The starting design is an 89-residue minibinder that lies against an acyl-CoA synthetase from Streptomyces. One of its strands pairs with a target loop through backbone hydrogen bonds, while side chains from other strands cover nearby tryptophans and helical surface. All structures and outcomes described here are predictions from a model, and none has been measured.

Target sequence: MLVLGGQVLRGYWDPAGGVVPPGADGWLATGDLGALDDDGYLTITGRKKEILVTSGGKNVAPAPLESWLRAHPLISQCLVVGDRRPYVGALLTLDAEGVAHWRRMRGGNVAPAGPPAGDEELREVLQRAVDEANRLVSRPESIRRFAILPVDFTEEAGRLTPSMKLRREAIMRDFAREIEGLYAR

Starting binder sequence: GRLISVKAKLTLDPDNTLIITVKDADSNGDNVVEIRVPLLPSDKSFPILFWVSLDGTYVNVALKVGGRFYLWRISYDDDGRLKVERLPQ

This is the structural model for those sequences.
Amino acid sequence: MLVLGGQVLRGYWDPAGGVVPPGADGWLATGDLGALDDDGYLTITGRKKEILVTSGGKNVAPAPLESWLRAHPLISQCLVVGDRRPYVGALLTLDAEGVAHWRRMRGGNVAPAGPPAGDEELREVLQRAVDEANRLVSRPESIRRFAILPVDFTEEAGRLTPSMKLRREAIMRDFAREIEGLYAR
Amino acid sequence: GRLISVKAKLTLDPDNTLIITVKDADSNGDNVVEIRVPLLPSDKSFPILFWVSLDGTYVNVALKVGGRFYLWRISYDDDGRLKVERLPQ
Repeated sequence: MLVLGGQVLRGYWDPAGGVVPPGADGWLATGDLGALDDDGYLTITGRKKEILVTSGGKNVAPAPLESWLRAHPLISQCLVVGDRRPYVGALLTLDAEGVAHWRRMRGGNVAPAGPPAGDEELREVLQRAVDEANRLVSRPESIRRFAILPVDFTEEAGRLTPSMKLRREAIMRDFAREIEGLYAR
Repeated sequence: GRLISVKAKLTLDPDNTLIITVKDADSNGDNVVEIRVPLLPSDKSFPILFWVSLDGTYVNVALKVGGRFYLWRISYDDDGRLKVERLPQ
């Protein structure tokens, strides 16, 4: 099994060989992580970070939810939204290679698949991933609705920085209709 | 509450136990806590996440291994010693 914690741990635990050390490509990173020292310690200090505030006044940090969901093998990126909204929502992009693999393992004869964003079985898998992420937070901070986007975020489209961090304002502008759909009745 | 300032390290002992060591960054080594999670032979890969609370006063640690979900908080007590609380799931 892969360790899929992109911002936490990446690699495999091998009981005979120990833990794969953090430090390559941000394996133990949240917005709160410091530098890894020579003894293998990761520094963690309190500091201000991005938050959103729902219309009900609940403060929510997007990063833990986003980091946990990015560890899922079918998810490429996650943007948590909900500032000044009645509840927390999320946009999910798919890992194309992971989804293709998952579709092959799902059935014997693979019919040509329609767009993954419309795949009902895939949505059920992603719903379970979101339910798991919600265990990290209180109920008012939980993701209530999510949308699966048909395209991934890229630096070329101005949605990621060169260091592959989310450009939140650009994404929220570009996918405003999908975000509004999370709050439509 | 006091702003959290700690260092964390993950090790695996010979008895196949994951040890999460968290020590106070401001002490000379006496202020430390350990979280110990026994692993089954089938527990090969699992996500673990650290993040600081919004007010900066505690660190959350989340771990999923073998279908088991763990959530801990690490903060300073009134004497400035680190303490660990396991949260209900």

Binder I4, V6 and A8 make the backbone bonds, to target G46, I44 and L42, and binder K7 forms a salt bridge with target D37. Binder L10, L12, L18 and F46 gather around target W13. The binder's fourth strand runs past target P64 and W68, and its fifth and sixth strands reach target E132, R135 and L136. This design is the first template, the best design so far, against which a variant is judged.

The first variant carries K23->R, I48->N and L49->Y. In the template, binder K23 touches target Y41, I48 touches target L9, and L49 sits among target V8, P64 and W68. Predicted binding is greatly reduced. The binder shifts, with R23 still on target Y41, N48 only grazing the surface and Y49 hydrogen-bonding to target S67. Lost nonpolar packing at 48 and added bulk at 49 may both contribute.

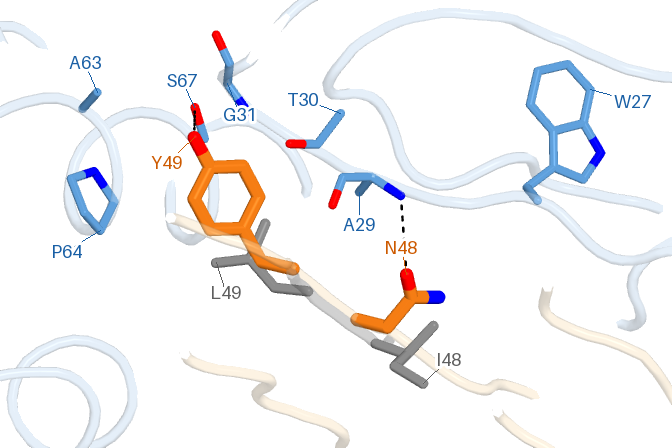
Binder L49->Y and I48->N near target W27, P64 and S67, with old side chains gray, new ones orange and target residues blue. Throughout, dashed lines are the polar contacts of just the one model drawn; the text counts only contacts that most of the models share.

I48->W and W51->I alter two fourth-strand residues, the first resting on target L9 and the second on target P64 and L136. The pair sharply reduces predicted binding. In a shifted pose, W48 meets target G26 and L28, I51 meets target I44, and binder L12, L18 and F46 all leave target W13. Redistributing bulk along this strand seems to disturb packing well beyond the mutated sites.

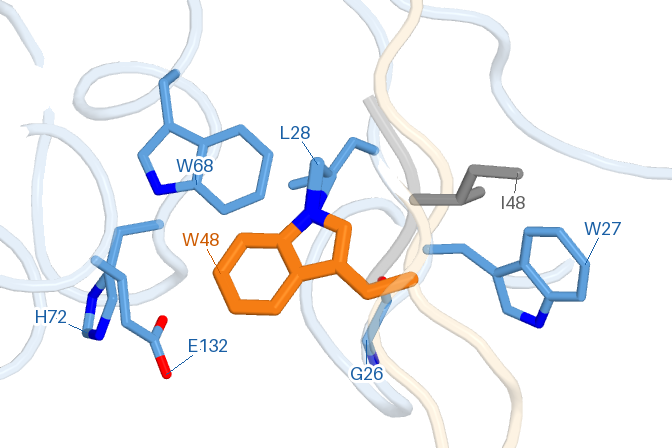
Binder I48->W near target G26 and L28, with the old binder laid onto the new pose.

Next, I48->F and L49->P replace the isoleucine on target L9 and the leucine between target V8, P64 and W68. Predicted binding is much reduced, and the binder cannot be placed reliably. Proline lacks a backbone NH and generally fits poorly in strands, but its effect cannot be separated from that of the phenylalanine.

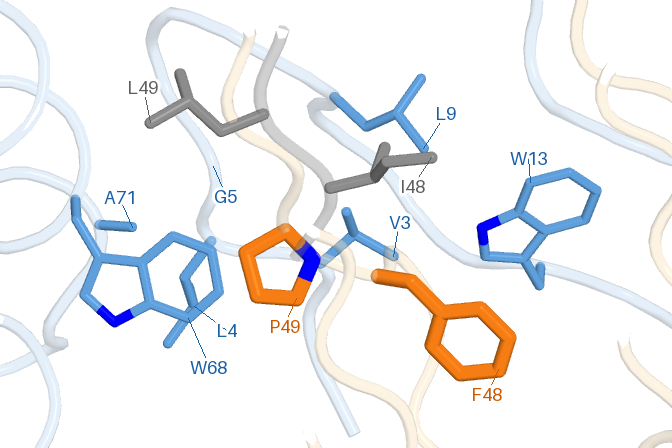
Binder L49->P and I48->F near target L9 and W68, with the variant laid onto the template's pose.

Another variant pairs N16->V, at a position with no steady target contact, with L49->Y, at the leucine beside target P64 and W68. The result is a large reduction in predicted binding, with no dependable pose. Both variants containing Y49 fare badly, which suggests that the ring is a poor fit, although neither tests it alone.

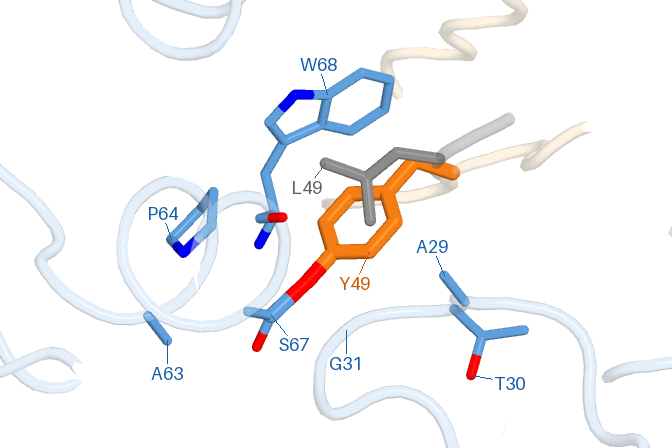
Binder L49->Y beside target P64, S67 and W68.

K9->E, L12->K and V52->F come together. Binder K9 hydrogen-bonds to the backbone of target D39, L12 lies on target W13 and P15, and V52 only brushes the target loop around G46. Predicted binding is improved, and this variant becomes the template. As the pose shifts, F52 settles against target D32, I44, T45 and G46. Binder E9 keeps only target Y41, K12 has no steady partner, and I4 loses its backbone bond. The ring's packing may offset these losses, but no single mutation can be credited.

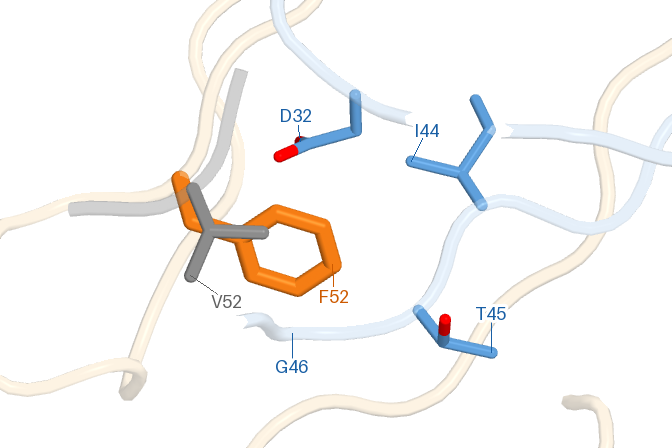
Binder V52->F beside target D32, I44, T45 and G46.

On this template, E9->I changes a residue touching target Y41, and L49->F one that now contacts target T30, P64, S67 and W68. Predicted binding falls steeply. The binder moves, bringing I9 against target G40 and Y41, while F49 reaches target V3 and V8 but leaves target P64. Again, an aromatic ring at 49 may be too large to sit as leucine does.

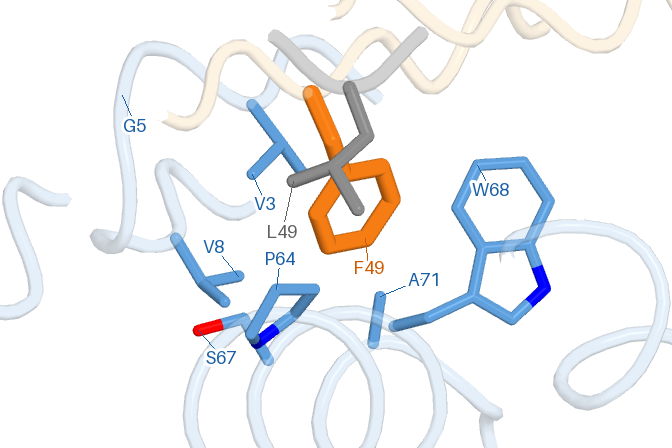
Binder L49->F among target V3, V8, P64 and W68.

I48->V and L49->V shorten two neighbours, the isoleucine now on target W27 and the leucine on the target helix bearing P64 and W68. Together they greatly reduce predicted binding. In the altered pose, V48 scarcely reaches target L9, and V49 retains only target W68. Both remain nonpolar, so the likely shortcoming is reach.

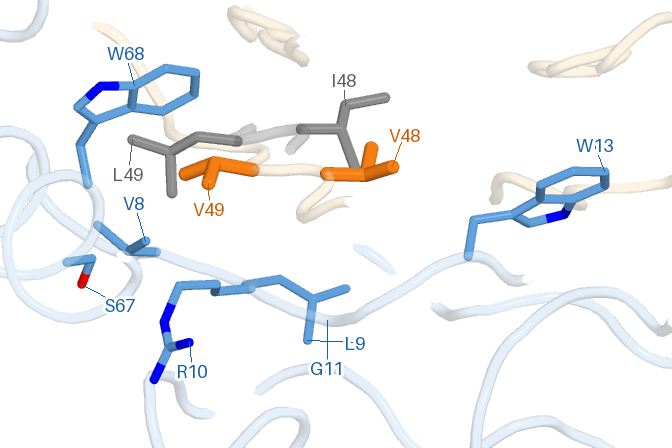
Binder L49->V and I48->V near target V8, L9 and W68.

F52->S replaces the ring lying on target I44 to G46, and K64->F replaces a lysine that rests on target W68 and forms a salt bridge with target E132. Predicted binding is strongly reduced. Binder S52 makes almost no contact, and F64 keeps its neighbours without the charge pairing. The first strand also slips, so that target I44 bonds to binder I4 instead of V6, and binder K7 loses target D37. This change of register may account for part of the loss.

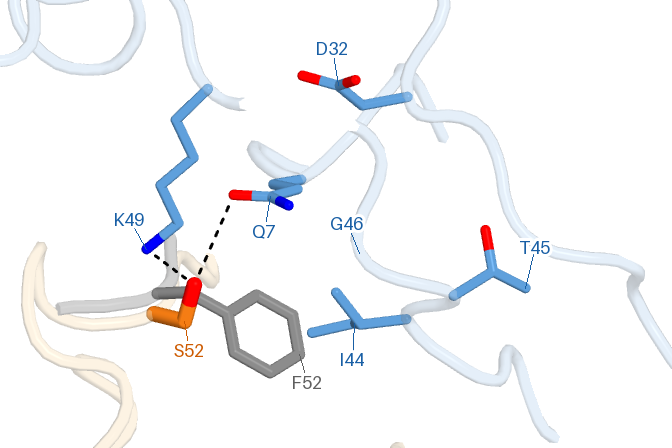
Binder F52->S near target I44, G46 and K49.

In the variant with K12->L and A62->I, the original lysine has no steady contact and the alanine lies against target W68. Predicted binding drops far below the template's, and no reliable pose emerges. Since the starting design accommodates L12, crowding at binder position 62 is the more plausible cause, though it is not isolated.

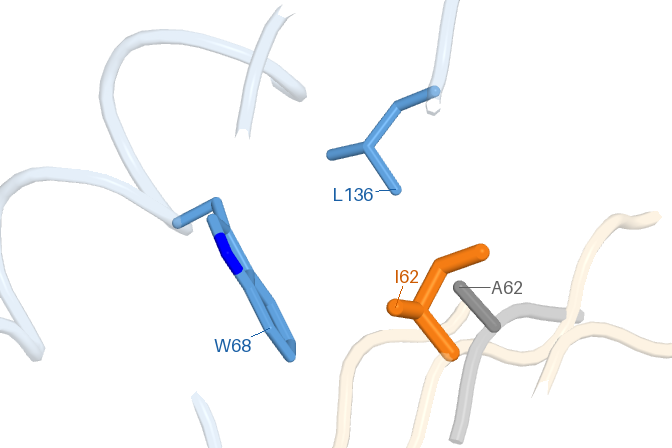
Binder A62->I beside target W68 and L136.

E9->R reverses a charge next to target Y41, while L54->F enlarges a loop residue touching target I51 and N59. A large reduction in predicted binding follows. The pose is too uncertain for contacts to explain the result.

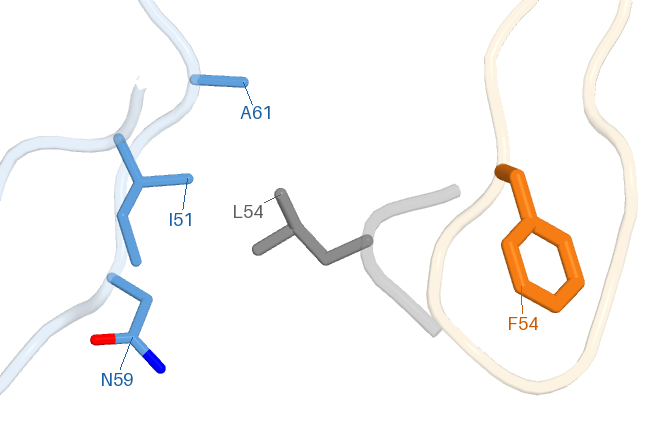
Binder L54->F near target I51, N59 and A61, with the variant laid onto the template's pose.

P47->Q and F52->V act on the fourth strand, where the proline touches target W68 and the phenylalanine covers target D32 and I44 to G46. This combination improves predicted binding, and both mutations are carried forward. With the binder repositioned, Q47 contacts target V8, R10, W68 and A71 and hydrogen-bonds to the backbone of that tryptophan. Binder V52 makes a backbone hydrogen bond to target K49, and binder I4 regains target G46. Glutamine offers reach and polar groups that proline lacks, a plausible though unisolated advantage. The ring at 52 is evidently dispensable in this setting.

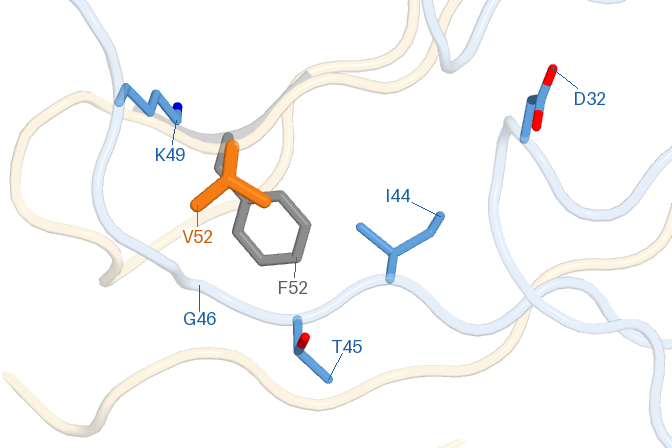
Binder F52->V beside target T45, G46 and K49.

The next variant combines E9->K with R86->E. Binder E9 now hydrogen-bonds to target Y41, whereas R86 has no steady target contact. Predicted binding is improved, making this the new template. The restored K9 bonds to the backbone of target D39 and lies along target G40 and Y41, while E86 stays out of contact and I4 again loses its bond. Lysine may suit this acidic loop, but an indirect effect of E86 is possible, and an earlier variant improved while losing K9.

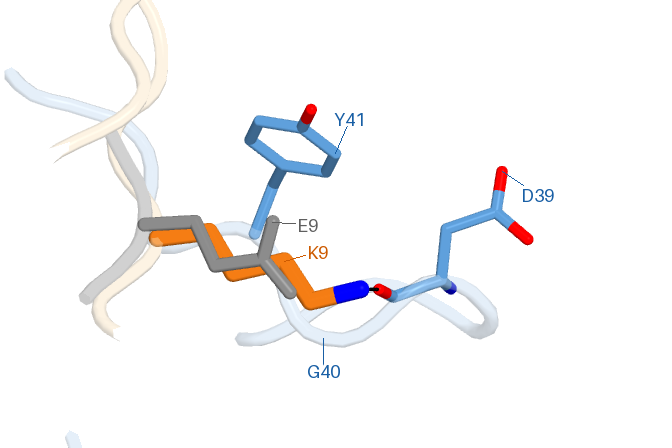
Binder E9->K beside target D39, G40 and Y41.

S45->E, Q47->I and V52->Q replace a serine on target Y12, the glutamine bonded to target W68 and a valine on target G46. Predicted binding is essentially unchanged, so the template stays. Binder E45 forms a salt bridge with target R10, I47 packs against target R10, W68 and A71 without the hydrogen bond, and Q52 touches target T45. Gains and losses may cancel, and glutamine is not the only workable residue at 47.

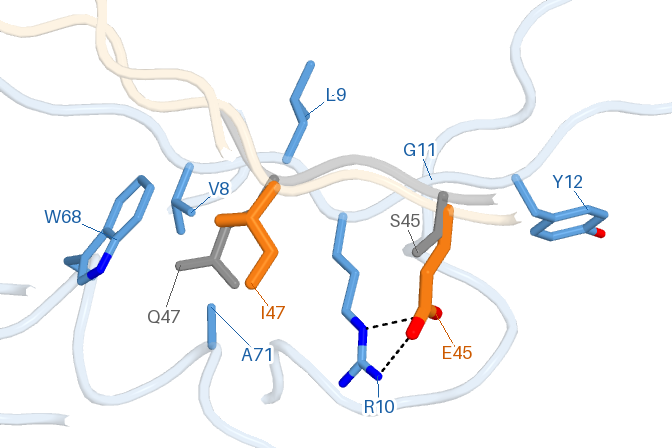
Binder Q47->I and S45->E near target R10, Y12, W68 and A71.

L49->N, W51->L and V65->W are tried together. Binder L49 now spans target G6 to V8, P64 and W68, W51 lies on target P64 and L136, and V65 touches target W13. Predicted binding is greatly reduced. Although L51 keeps the same partners, N49 holds only target W68, W65 finds no steady contact, and binder F46 loses target R10 and W13. A polar residue probably fills the leucine's site poorly, though the other mutations may share the cost.

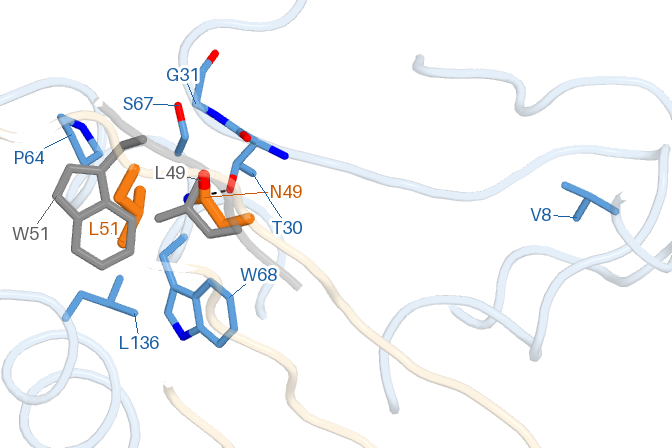
Binder L49->N and W51->L near target P64, W68 and L136.

Another set comprises L39->Y, F46->W and K64->S. Binder L39 touches target W13, F46 lies among target R10, G11, W13 and W27, and K64 pairs with target E132. Predicted binding stays about level, and the template is retained. Binder Y39 remains on target W13, W46 keeps the backbone pairing with target G11 and adds a hydrogen bond there, and S64 hydrogen-bonds to target E132. Each replacement appears to preserve much of its predecessor's role.

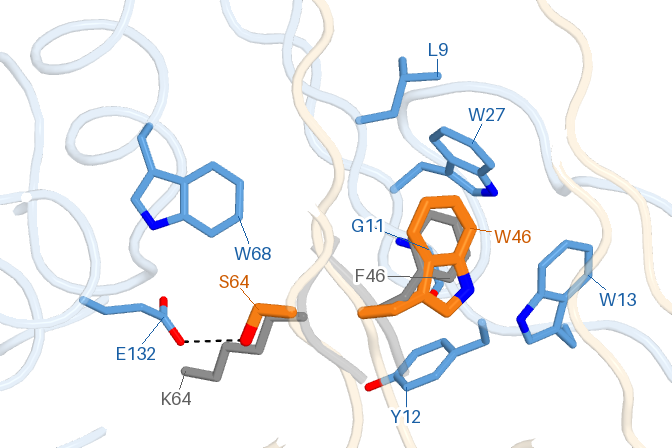
Binder F46->W and K64->S near target G11, W13, W68 and E132.

K9->Q, K44->Y and F69->D affect, in turn, contacts with the target's D39 loop, its P15, and its patch of W68, R135 and L136. The variant shows a steep reduction in predicted binding. Binder Q9 keeps the lysine's contacts, and Y44 makes a backbone bond to target W13. Binder D69 gains a salt bridge with target R135 but sits close to target E132. Like-charge repulsion and the loss of aromatic packing are the likeliest explanation.

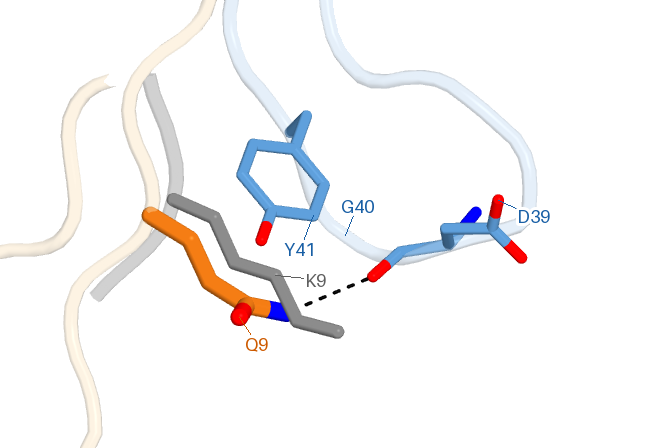
Binder K9->Q beside target D39, G40 and Y41.

K9->A, L49->R and K64->Y replace the lysine bonded to target D39, the leucine between target V8, P64 and W68, and the lysine paired with target E132. Predicted binding is much reduced, with no trustworthy pose. A charge in the leucine's largely nonpolar site could be costly, as could removing both lysines.

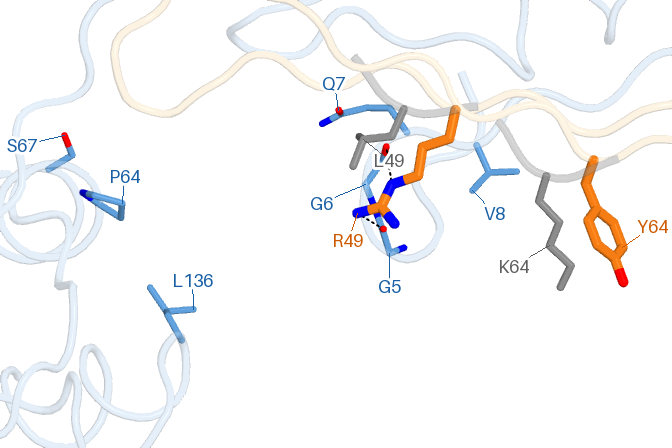
Binder L49->R and K64->Y near target V8, P64 and L136.

The best design overall is the template formed by E9->K and R86->E. Its predicted binding is greatly improved over the start, from which it differs only by L12->K, P47->Q and R86->E, because positions 9 and 52 return to their original residues.

Final binder sequence: GRLISVKAKLTKDPDNTLIITVKDADSNGDNVVEIRVPLLPSDKSFQILFWVSLDGTYVNVALKVGGRFYLWRISYDDDGRLKVEELPQ

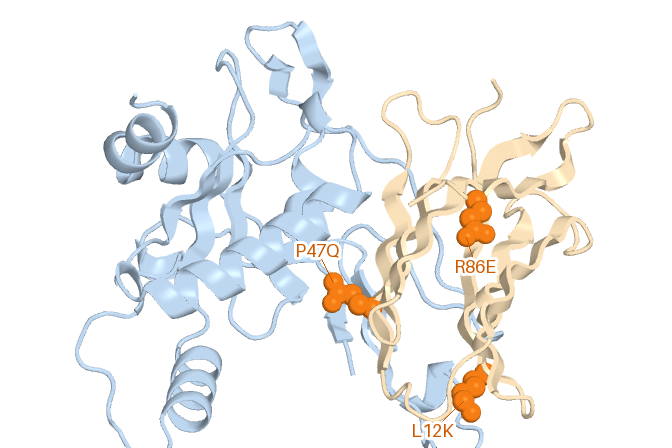
The whole final complex, with the target pale blue, the binder pale orange and side chains that differ from the start as orange spheres.

The predictions favor a binder that pairs its backbone with two stretches of this target. Binder V6 and A8 bond to target I44 and L42, while binder F46, I48 and F50 bond to target G11, L9 and Q7. Beside the first pairing, lysines at binder positions 7 and 9 complement the target's acidic loop. Along the second, the favored pattern is an aromatic residue at 46, glutamine or possibly isoleucine in place of proline at 47, and medium-sized aliphatic residues at 48 and 49. Every variant that replaces binder I48 or L49 fares far worse, although always with another mutation present.

Over the target's helical surface at P64, W68 and L136, the predictions favor keeping the binder's aromatic W51 and F69, a small residue at 62, and a side chain at 64 that can form a salt bridge or hydrogen bond with target E132. Binder position 52 is more permissive, with valine, phenylalanine and glutamine all appearing in variants that hold or improve predicted binding. The changes to avoid are rings, shorter side chains or polar groups at 48 and 49, proline or a charge at 49, added bulk at 62, a ring at 64 and an acid at 69.